# Shaping an antibody interface against a DUF1488 protein

The target is a DUF1488 domain-containing protein from Microvirga, and the sequence shown may be just one domain of it. Its site spans several strands, with neighbouring loop and helix residues.

Target sequence: MEATDLQIRLAHLAPGETLLLPVAKIEQAFHFYTAPEERRSAAVRLAELYQCSLTVCGPGGSQILFTRHEQLSPTNFA

Starting antibody Fv: VH: EVKLVESGGGLGQPGGSLRLSCATSGFTFSDYFMNWARQPPGKALEWLGFIGDKDFDYTTEYSASVKGRFTISRDNSQGILYLQMNTLRAEDSATYYCARISQIALDYWGQGTSVTVSS VL: DVLMTQTPLSLPVSLGDQASISCRFSQSLLDEDLSLFIEWYLQKSGQSPKLLIYKASKRFSGVPDRFSGSGSGTDFTLKISRVEAEDLGVYYCFQAFGSSYTFGGGTKLEIK

The two are predicted to dock like this:
């Protein structure tokens, strides 16, 4: 998986929707960074750019869940 | 309309095999994890396993109760989910359900198919 | 591993009552907030289970707002503000975290 493919996928999430991907494909998308910590950081920064959070889950921590943030009620800021 | 229909249930022999099918329609099958669960008569639901979507290269995970005996597979061209049940035991007697996984939830379920393993 | 306790096993009610069902996880998994992975299902007599609540508190499409889910960490609750006849059946909590997914033991909501 390319990092640009991940960007497109994240951009299509509606507020509150999730995208589940294998850690291995996220590591592949950011293989340009040699350190696993850097690859994880790059994935987190990309998620934040698209208003998503990132959660590690699944067997042996093998899954990454991206969650698009919920929108607040528009009347709450008056 | 999302539809899931299980079939292939019936009478099995201890140590024997059965293959269940789950025919799907109304969604892009390869984009979803699929799940098997079962319910023995008068008892609670039991999770059996899932098979991943295209992103996960259709990898599988199983509960400890069936790992090594049951195999989940999928035919993405026909939209059919399978459960191969080997080395059957009396405690495998149950109604078997397939379900779609979306947003990490079992959002649509089939009607179930009954399996009875003679003692 | 994960010890999941759903209570009560049987919940007799009158129509119009508030009902509350609990799902709790073992102390050995307390370092994680499971909210994203907690779901509630209703199985009416002779039917397949149906999704009610996902991510601990989000109602699935078509679920009436008398159903609400809450909780965090290891303690989760399903509430029904006014029980109707169509709400009778067996409720299951479910967790989709970690290597093994698990249903709770079920709570039978029935007329007393």
């Amino acid at each position: 998986m390319e990092a640009t493919d991940l960007q497109i996928r994240l951009a299509h999430l509606a507020p509150g929707e999730t995208l589940l991907l294998p850690v291995a494909k996220i590591e592949q998308a950011f293989h340009f960074y040699t350190a696993p910590e850097e690859r994880r950081s790059a994935a987190v920064r990309l998620a934040e750019l698209y208003q998503c959070s990132l959660t590690v889950c699944g067997p042996g921590g093998s899954q990454i869940l991206f969650t698009r943030h919920e929108q607040l009620s528009p009347t709450n800021f008056a | 309309e999302v539809k899931l229909v299980e079939s292939g249930g019936g009478l099995g022999q201890p140590g024997g095999s059965l293959r269940l099918s789950c025919a799907t329609s109304g969604f892009t099958f390869s984009d979803y994890f699929m799940n098997w669960a079962r319910q023995p008569p008068g008892k609670a639901l039991e999770w059996l396993g899932f098979i991943g979507d295209k992103d996960f290269d259709y990898t599988t995970e199983y509960s400890a109760s069936v790992k090594g005996r049951f195999t989940i597979s999928r035919d993405n061209s026909q939209g059919i989910l399978y459960l191969q049940m080997n080395t059957l035991r009396a405690e495998d007697s149950a109604t078997y359900y397939c379900a779609r996984i979306s947003q990490i939830a079992l959002d649509y379920w089939g009607q179930g198919t009954s399996v009875t393993v003679s003692s | 591993d994960v010890l999941m306790t759903q209570t009560p096993l049987s919940l007799p009610v009158s129509l119009g009552d508030q009902a509350s069902i609990s799902c709790r996880f073992s102390q050995s998994l307390l370092d994680e907030d499971l909210s994203l992975f907690i779901e509630w299902y209703l199985q009416k007599s002779g039917q397949s289970p149906k999704l009610l609540i996902y991510k601990a508190s989000k109602r699935f499409s078509g679920v009436p707002d008398r159903f609400s889910g809450s909780g965090s960490g290891t303690d989760f609750t399903l509430k029904i503000s006014r029980v109707e006849a169509e709400d009778l059946g067996v409720y299951y909590c479910f967790q989709a975290f970690g290597s093994s997914y698990t249903f709770g033991g079920g709570t039978k909501l029935e007329i007393k």

All structures and outcomes here come from computation, and none has been measured. Heavy and light chain residues carry the prefixes H: and L:, while target residues have none. Numbering is sequential along each chain. Each design is made from, and compared with, the parent sequence, meaning the best so far.

## 1. What happens with F to T at position L:37 and K to Y at position L:55?

Predicted binding is much weaker, so the parent sequence stays. In the parent, L:F37 of CDR-L1 rests against target T55, C57 and L65, while L:K55 of CDR-L2 hydrogen bonds to the G16 backbone. The mutant cannot be placed reliably, and either mutation could be responsible.

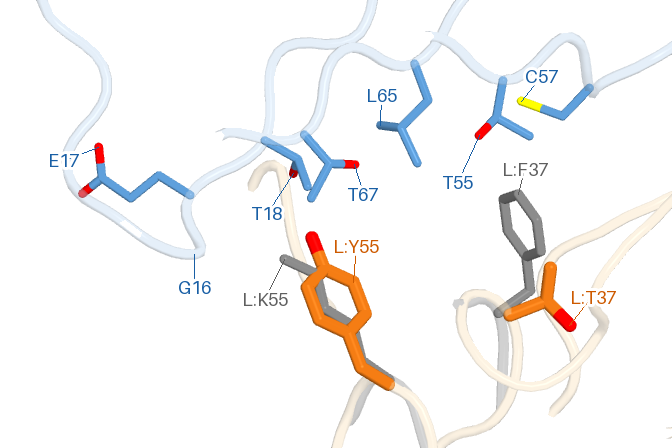
The mutations at L:37 and L:55 are laid onto the parent's pose, with old side chains gray, new ones orange, and target residues including G16, T55, C57 and L65 blue. These views use one predicted model apiece and draw its polar contacts as dashes; the text goes by what most predictions agree on, which may be fewer bonds.

## 2. How does I to L at position H:104 fare?

The modelled interaction gets stronger, and the mutation is kept. Both side chains at this CDR-H3 position touch target L65. Leucine branches farther from the backbone and may fit this hydrophobic surface better, although L:F37 loses contact with T55 and L:K55 loses its bond to G16.

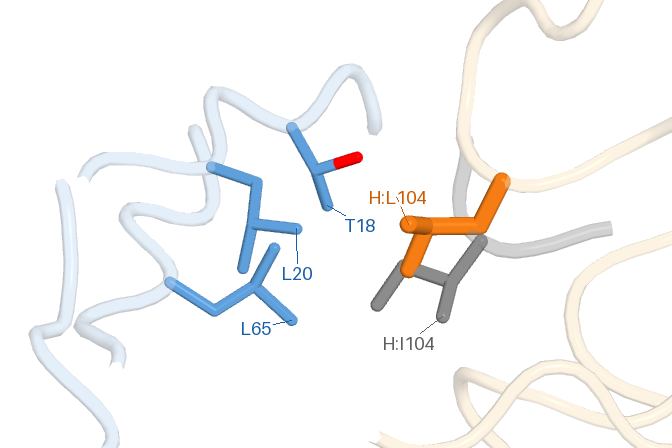
I to L at position H:104 appears beside target T18, L20 and L65.

## 3. What does D to E at position H:55 do?

It is predicted to weaken binding and is set aside. In CDR-H2, the aspartate forms a salt bridge with target R9 and touches L21. The longer glutamate keeps these and also engages K25 through charge, packing and a backbone hydrogen bond. These added contacts do not explain the decline.

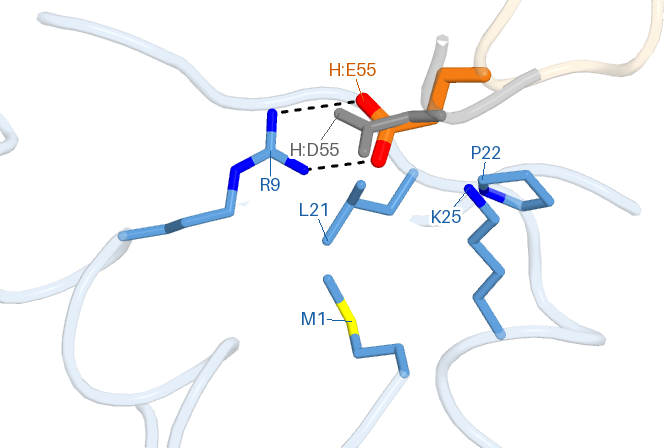
D to E at position H:55 is shown with target R9, L21 and K25.

## 4. What follows from F to K at position L:97?

Predicted binding is improved, making this the parent sequence. The CDR-L3 phenylalanine lies against target C57, whereas lysine finds no lasting partner. A flexible, polar side chain may suit this spot better than a ring, but the contacts alone do not account for the gain.

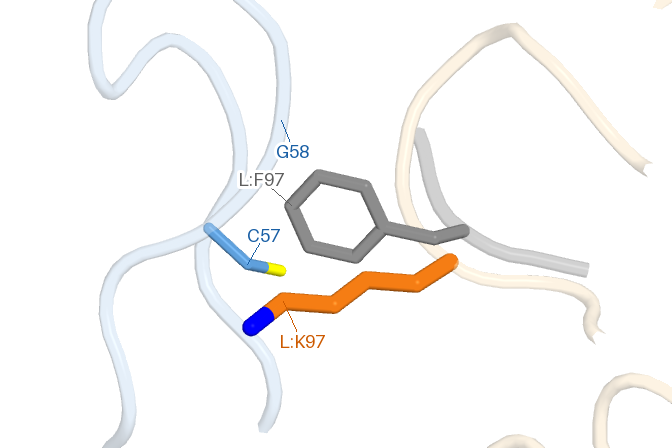
F to K at position L:97 is drawn with target C57 and G58.

## 5. What is the effect of F to I at position H:56?

Predicted binding is sharply reduced, and phenylalanine stays. Its ring extends from CDR-H2 onto target L20, L21, P22 and Q63, a largely nonpolar patch. With isoleucine, no dependable binding arrangement emerges. Hydrophobicity alone seems insufficient, and the patch probably needs a broad, flat side chain.

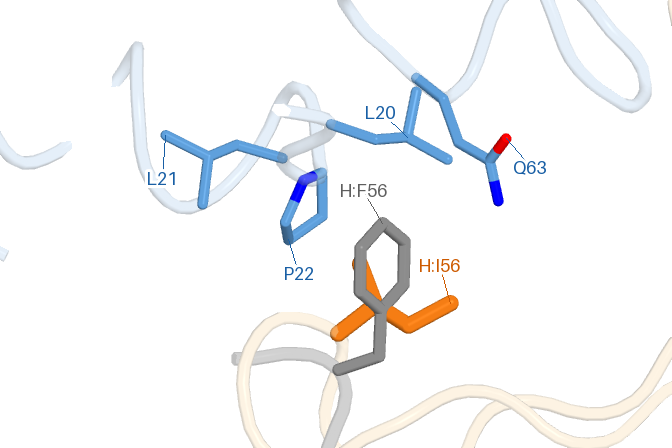
F to I at position H:56 appears with target L20, L21, P22 and Q63.

## 6. What about F to V at position H:56 with K to Q at position L:58?

The pair is predicted to impair binding severely and is dropped. Valine removes the same ring, while glutamine removes the charge of a CDR-L2 lysine that pairs with target E70 and touches G16. The antibody's placement becomes uncertain. Design 5 suggests that losing the ring could suffice, but the effects are not separated here.

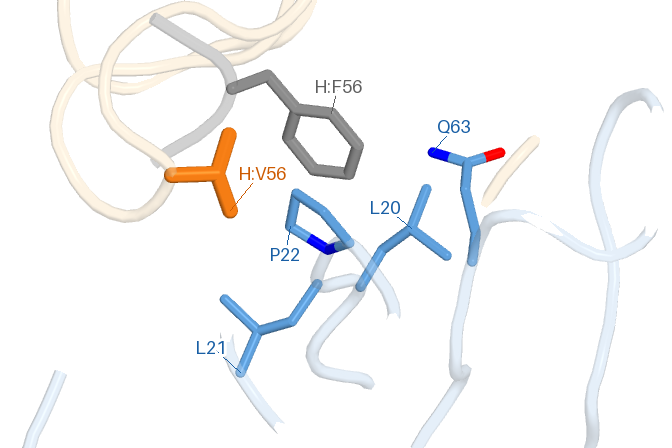
F to V at position H:56 is shown beside target L20, L21, P22 and Q63.

## 7. How does K to N at position L:58 turn out?

The modelled interaction gets weaker, so lysine remains. The short, neutral asparagine only grazes target E70, giving up the salt bridge and the G16 contact. Nearby, L:K55 shifts from T18 to the G16 backbone. The lost charge pairing is a likely cause.

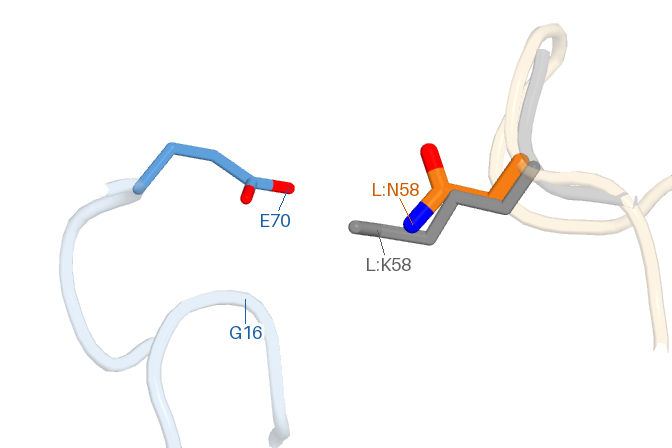
K to N at position L:58 is drawn with target G16 and E70.

## 8. What comes of G to E at position L:98?

Predicted binding is essentially unchanged, and the parent sequence stands. This CDR-L3 glycine just brushes target G58, and glutamate makes no persistent contact. Elsewhere, the heavy chain gains contacts with L20, K25 and P59 while L:K55 loses its hydrogen bond to T18, with no clear net benefit.

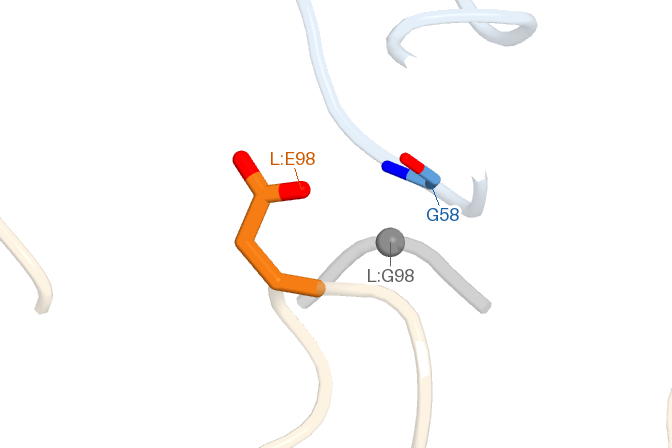
G to E at position L:98 appears near target G58, with the old binder laid onto the new pose.

## 9. What does L to Y at position L:36 do?

Predicted binding is reduced, so leucine is retained. This CDR-L1 leucine only skims target L65 and T67, whereas tyrosine settles against both. The bulkier ring or its hydroxyl may carry a cost that the closer contact does not reveal.

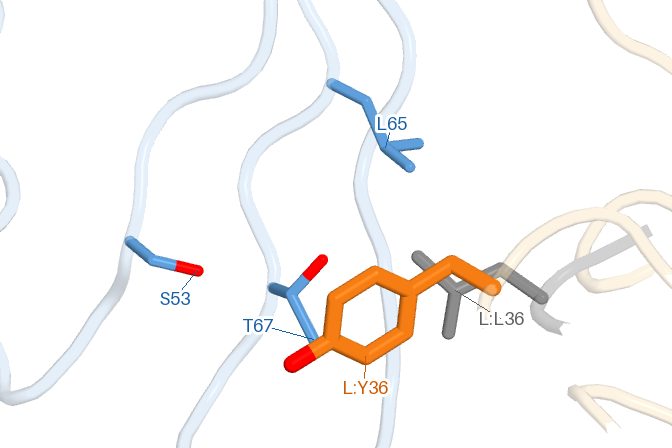
L to Y at position L:36 is shown with target S53, L65 and T67.

## 10. What happens with D to E at position H:55, L to D at position L:30, A to G at position L:56 and S to D at position L:99?

Together they are predicted to strengthen binding, and all are carried forward. H:E55 keeps target R9 and L21 and adds a salt bridge to K25. In CDR-L3, L:D99 retains serine's contact with P59 and adds a hydrogen bond to the G60 backbone. Positions L:30 in CDR-L1 and L:56 in CDR-L2 have no stable target contact before or after.

Elsewhere, H:F50 and H:E61 meet P59 and L:F37 regains T55, while H:Q103 loses contact with E17 and the T18 backbone. Since H:E55 alone is unfavourable in design 3, its companions probably matter, but none can be singled out.

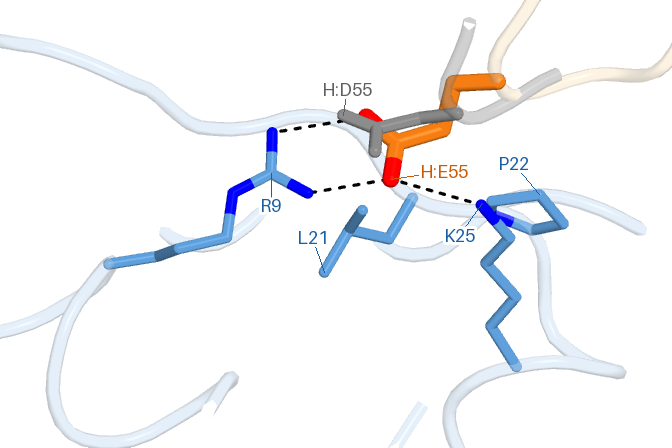
D to E at position H:55 appears with target R9, L21, P22 and K25.

## 11. How does A to T at position L:96 fare?

The modelled interaction stays about the same, and the mutation is not adopted. Neither residue at this CDR-L3 position steadily touches the target. Neighbouring L:K97 gains a hydrogen bond to the V56 backbone, without evident benefit.

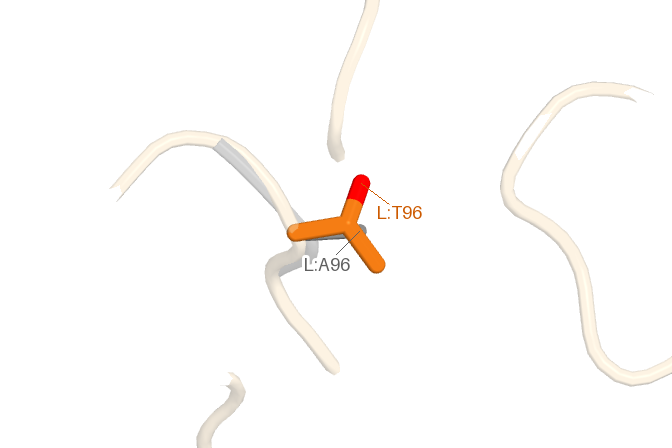
A to T at position L:96 is shown, with no target residue close enough to draw.

## 12. What is the effect of F to Y at position H:56?

Predicted binding is far weaker, so the parent sequence holds. Tyrosine still touches target L21, P22 and Q63 but loses L20. H:E55 also loses its salt bridge to K25, and L:K58 its contact with G16. The only chemical addition is a hydroxyl, which may unseat the ring from this mostly nonpolar patch.

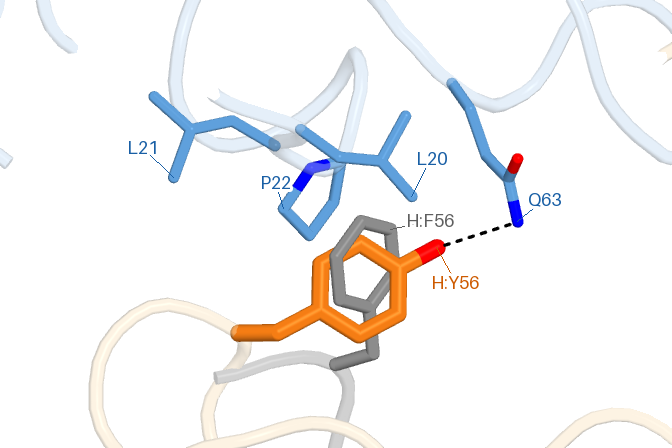
F to Y at position H:56 is drawn with target L20, L21, P22 and Q63.

## 13. What follows from A to R at position H:105 and D to P at position L:31?

Predicted binding is stronger, and both mutations join the parent sequence. Neither position, in CDR-H3 and CDR-L1 respectively, holds a target contact before or after. However, H:Q103 gains hydrogen bonds to the backbone of target L19 and L20, and L:K55 gains a salt bridge with E70, while some light chain packing against G16, T18 and T67 disappears. The effect is plausibly indirect, through loop shape or charge, and could come from either mutation.

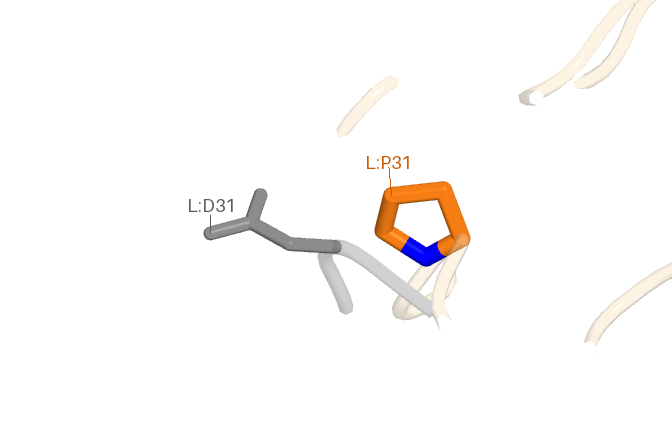
D to P at position L:31 is shown, with no target residue near enough to include.

## 14. What about F to I at position H:50 with K to Y at position L:97?

This combination is predicted to impair binding and is discarded. In CDR-H2, isoleucine loses the contact that phenylalanine makes with target P59. Tyrosine keeps lysine's backbone hydrogen bond with G58 and puts a ring back against C57. Elsewhere, L:D33 loses its hydrogen bond to T55, and H:Q103 gains packing against T18. Both mutations may contribute, given that design 4 also favours lysine over a ring.

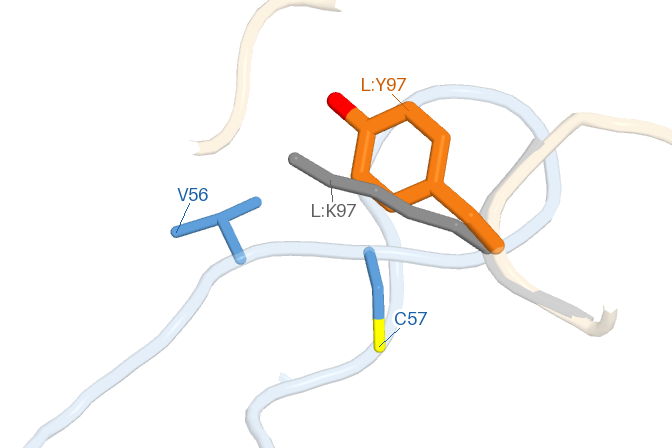
K to Y at position L:97 appears beside target V56 and C57.

## 15. What comes of I to E at position H:101?

Predicted binding holds roughly steady, and isoleucine stays. Neither side chain at this CDR-H3 position engages the target consistently. L:K55 loses its salt bridge to E70, which suggests that this particular pairing is dispensable.

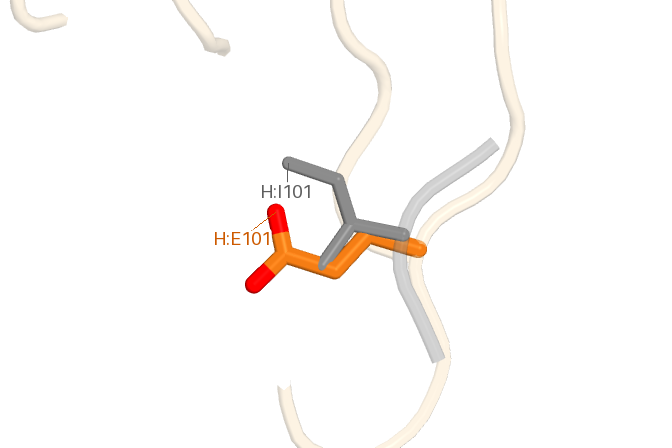
I to E at position H:101 is shown, with the target too distant to draw.

## 16. How does F to Q at position H:50 turn out?

The modelled interaction gets weaker, so the parent sequence is retained. Glutamine gives up target P59 and makes only glancing contact with Q63, while L:K55 gains contact with T18. Aromatic rings often stack well on proline, and losing that arrangement would fit both this result and design 14.

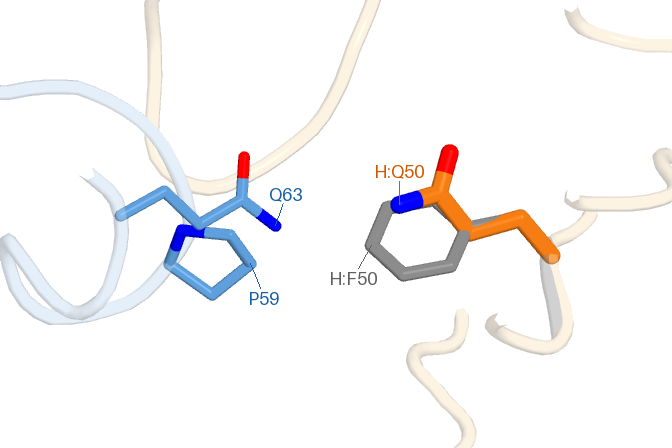
F to Q at position H:50 is drawn with target P59 and Q63.

## 17. What happens with F to Y at position H:56, D to E at position L:33, L to M at position L:36 and G to K at position L:98?

Predicted binding is greatly reduced, and none of the mutations is kept. This time tyrosine retains the whole patch, including target L20, and hydrogen bonds to Q63. In CDR-L1, L:E33 keeps the hydrogen bond to T55 but loses its packing, and L:M36 touches T67 instead of L65. L:K98 loses glycine's faint contact with G58 and P59.

Other heavy chain residues gain contacts, but H:F50 leaves P59 and H:E55 no longer rests against L21 and K25. Design 12 makes tyrosine a likely contributor, though its cost evidently need not involve losing L20.

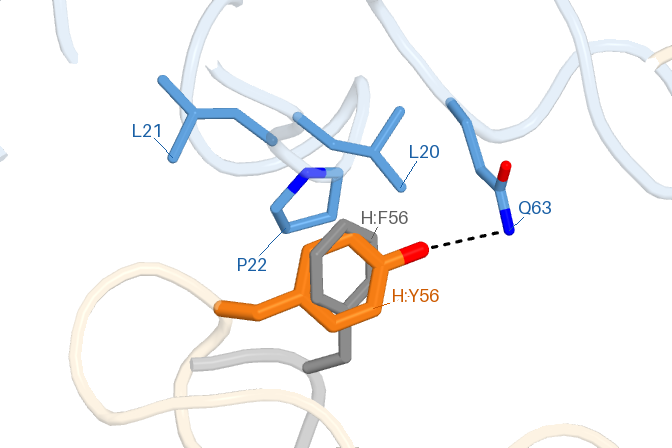
F to Y at position H:56 appears among target L20, L21, P22 and Q63.

## The resulting design and what the target wants

Design 13 is the best overall, with a confidently modelled interface and far stronger predicted binding than the start. It carries the mutations from designs 2, 4, 10 and 13.

Final sequence: VH: EVKLVESGGGLGQPGGSLRLSCATSGFTFSDYFMNWARQPPGKALEWLGFIGDKEFDYTTEYSASVKGRFTISRDNSQGILYLQMNTLRAEDSATYYCARISQLRLDYWGQGTSVTVSS VL: DVLMTQTPLSLPVSLGDQASISCRFSQSLDPEDLSLFIEWYLQKSGQSPKLLIYKGSKRFSGVPDRFSGSGSGTDFTLKISRVEAEDLGVYYCFQAKGDSYTFGGGTKLEIK

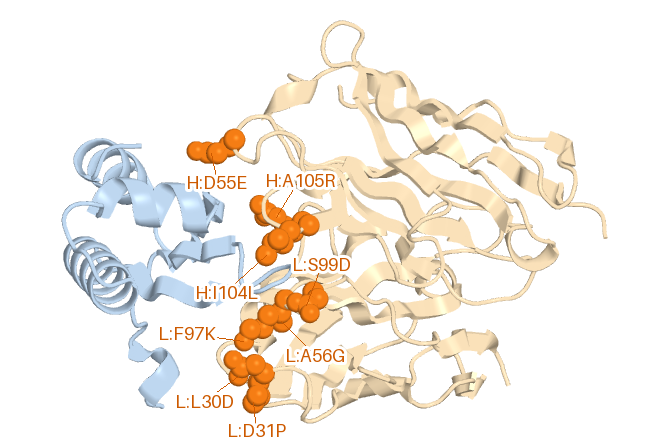
The whole final complex shows the target in pale blue and the binder in pale orange, with side chains that differ from the start as orange spheres.

The predictions favour phenylalanine at H:56 most clearly, set against target L20, L21, P22 and Q63. They also favour an aromatic ring at H:50 on P59, leucine at H:104 against L20 and L65, and a positive charge at L:58 facing E70. L:F37 covers T55, C57 and L65, although its contribution is never isolated.

Polar contacts complete the modelled interface: H:Q103 with the strand from T18 to L20, L:D33 with T55, L:D99 with the G60 backbone, and an acidic residue at H:55 with R9. Glutamate at H:55 is favoured only as part of a combination.

The predictions argue against aliphatic residues or tyrosine at H:56, tyrosine at L:36, a neutral residue at L:58, and a ring in place of lysine at L:97. Overall, they favour closely matched side chain shapes over simply adding contacts.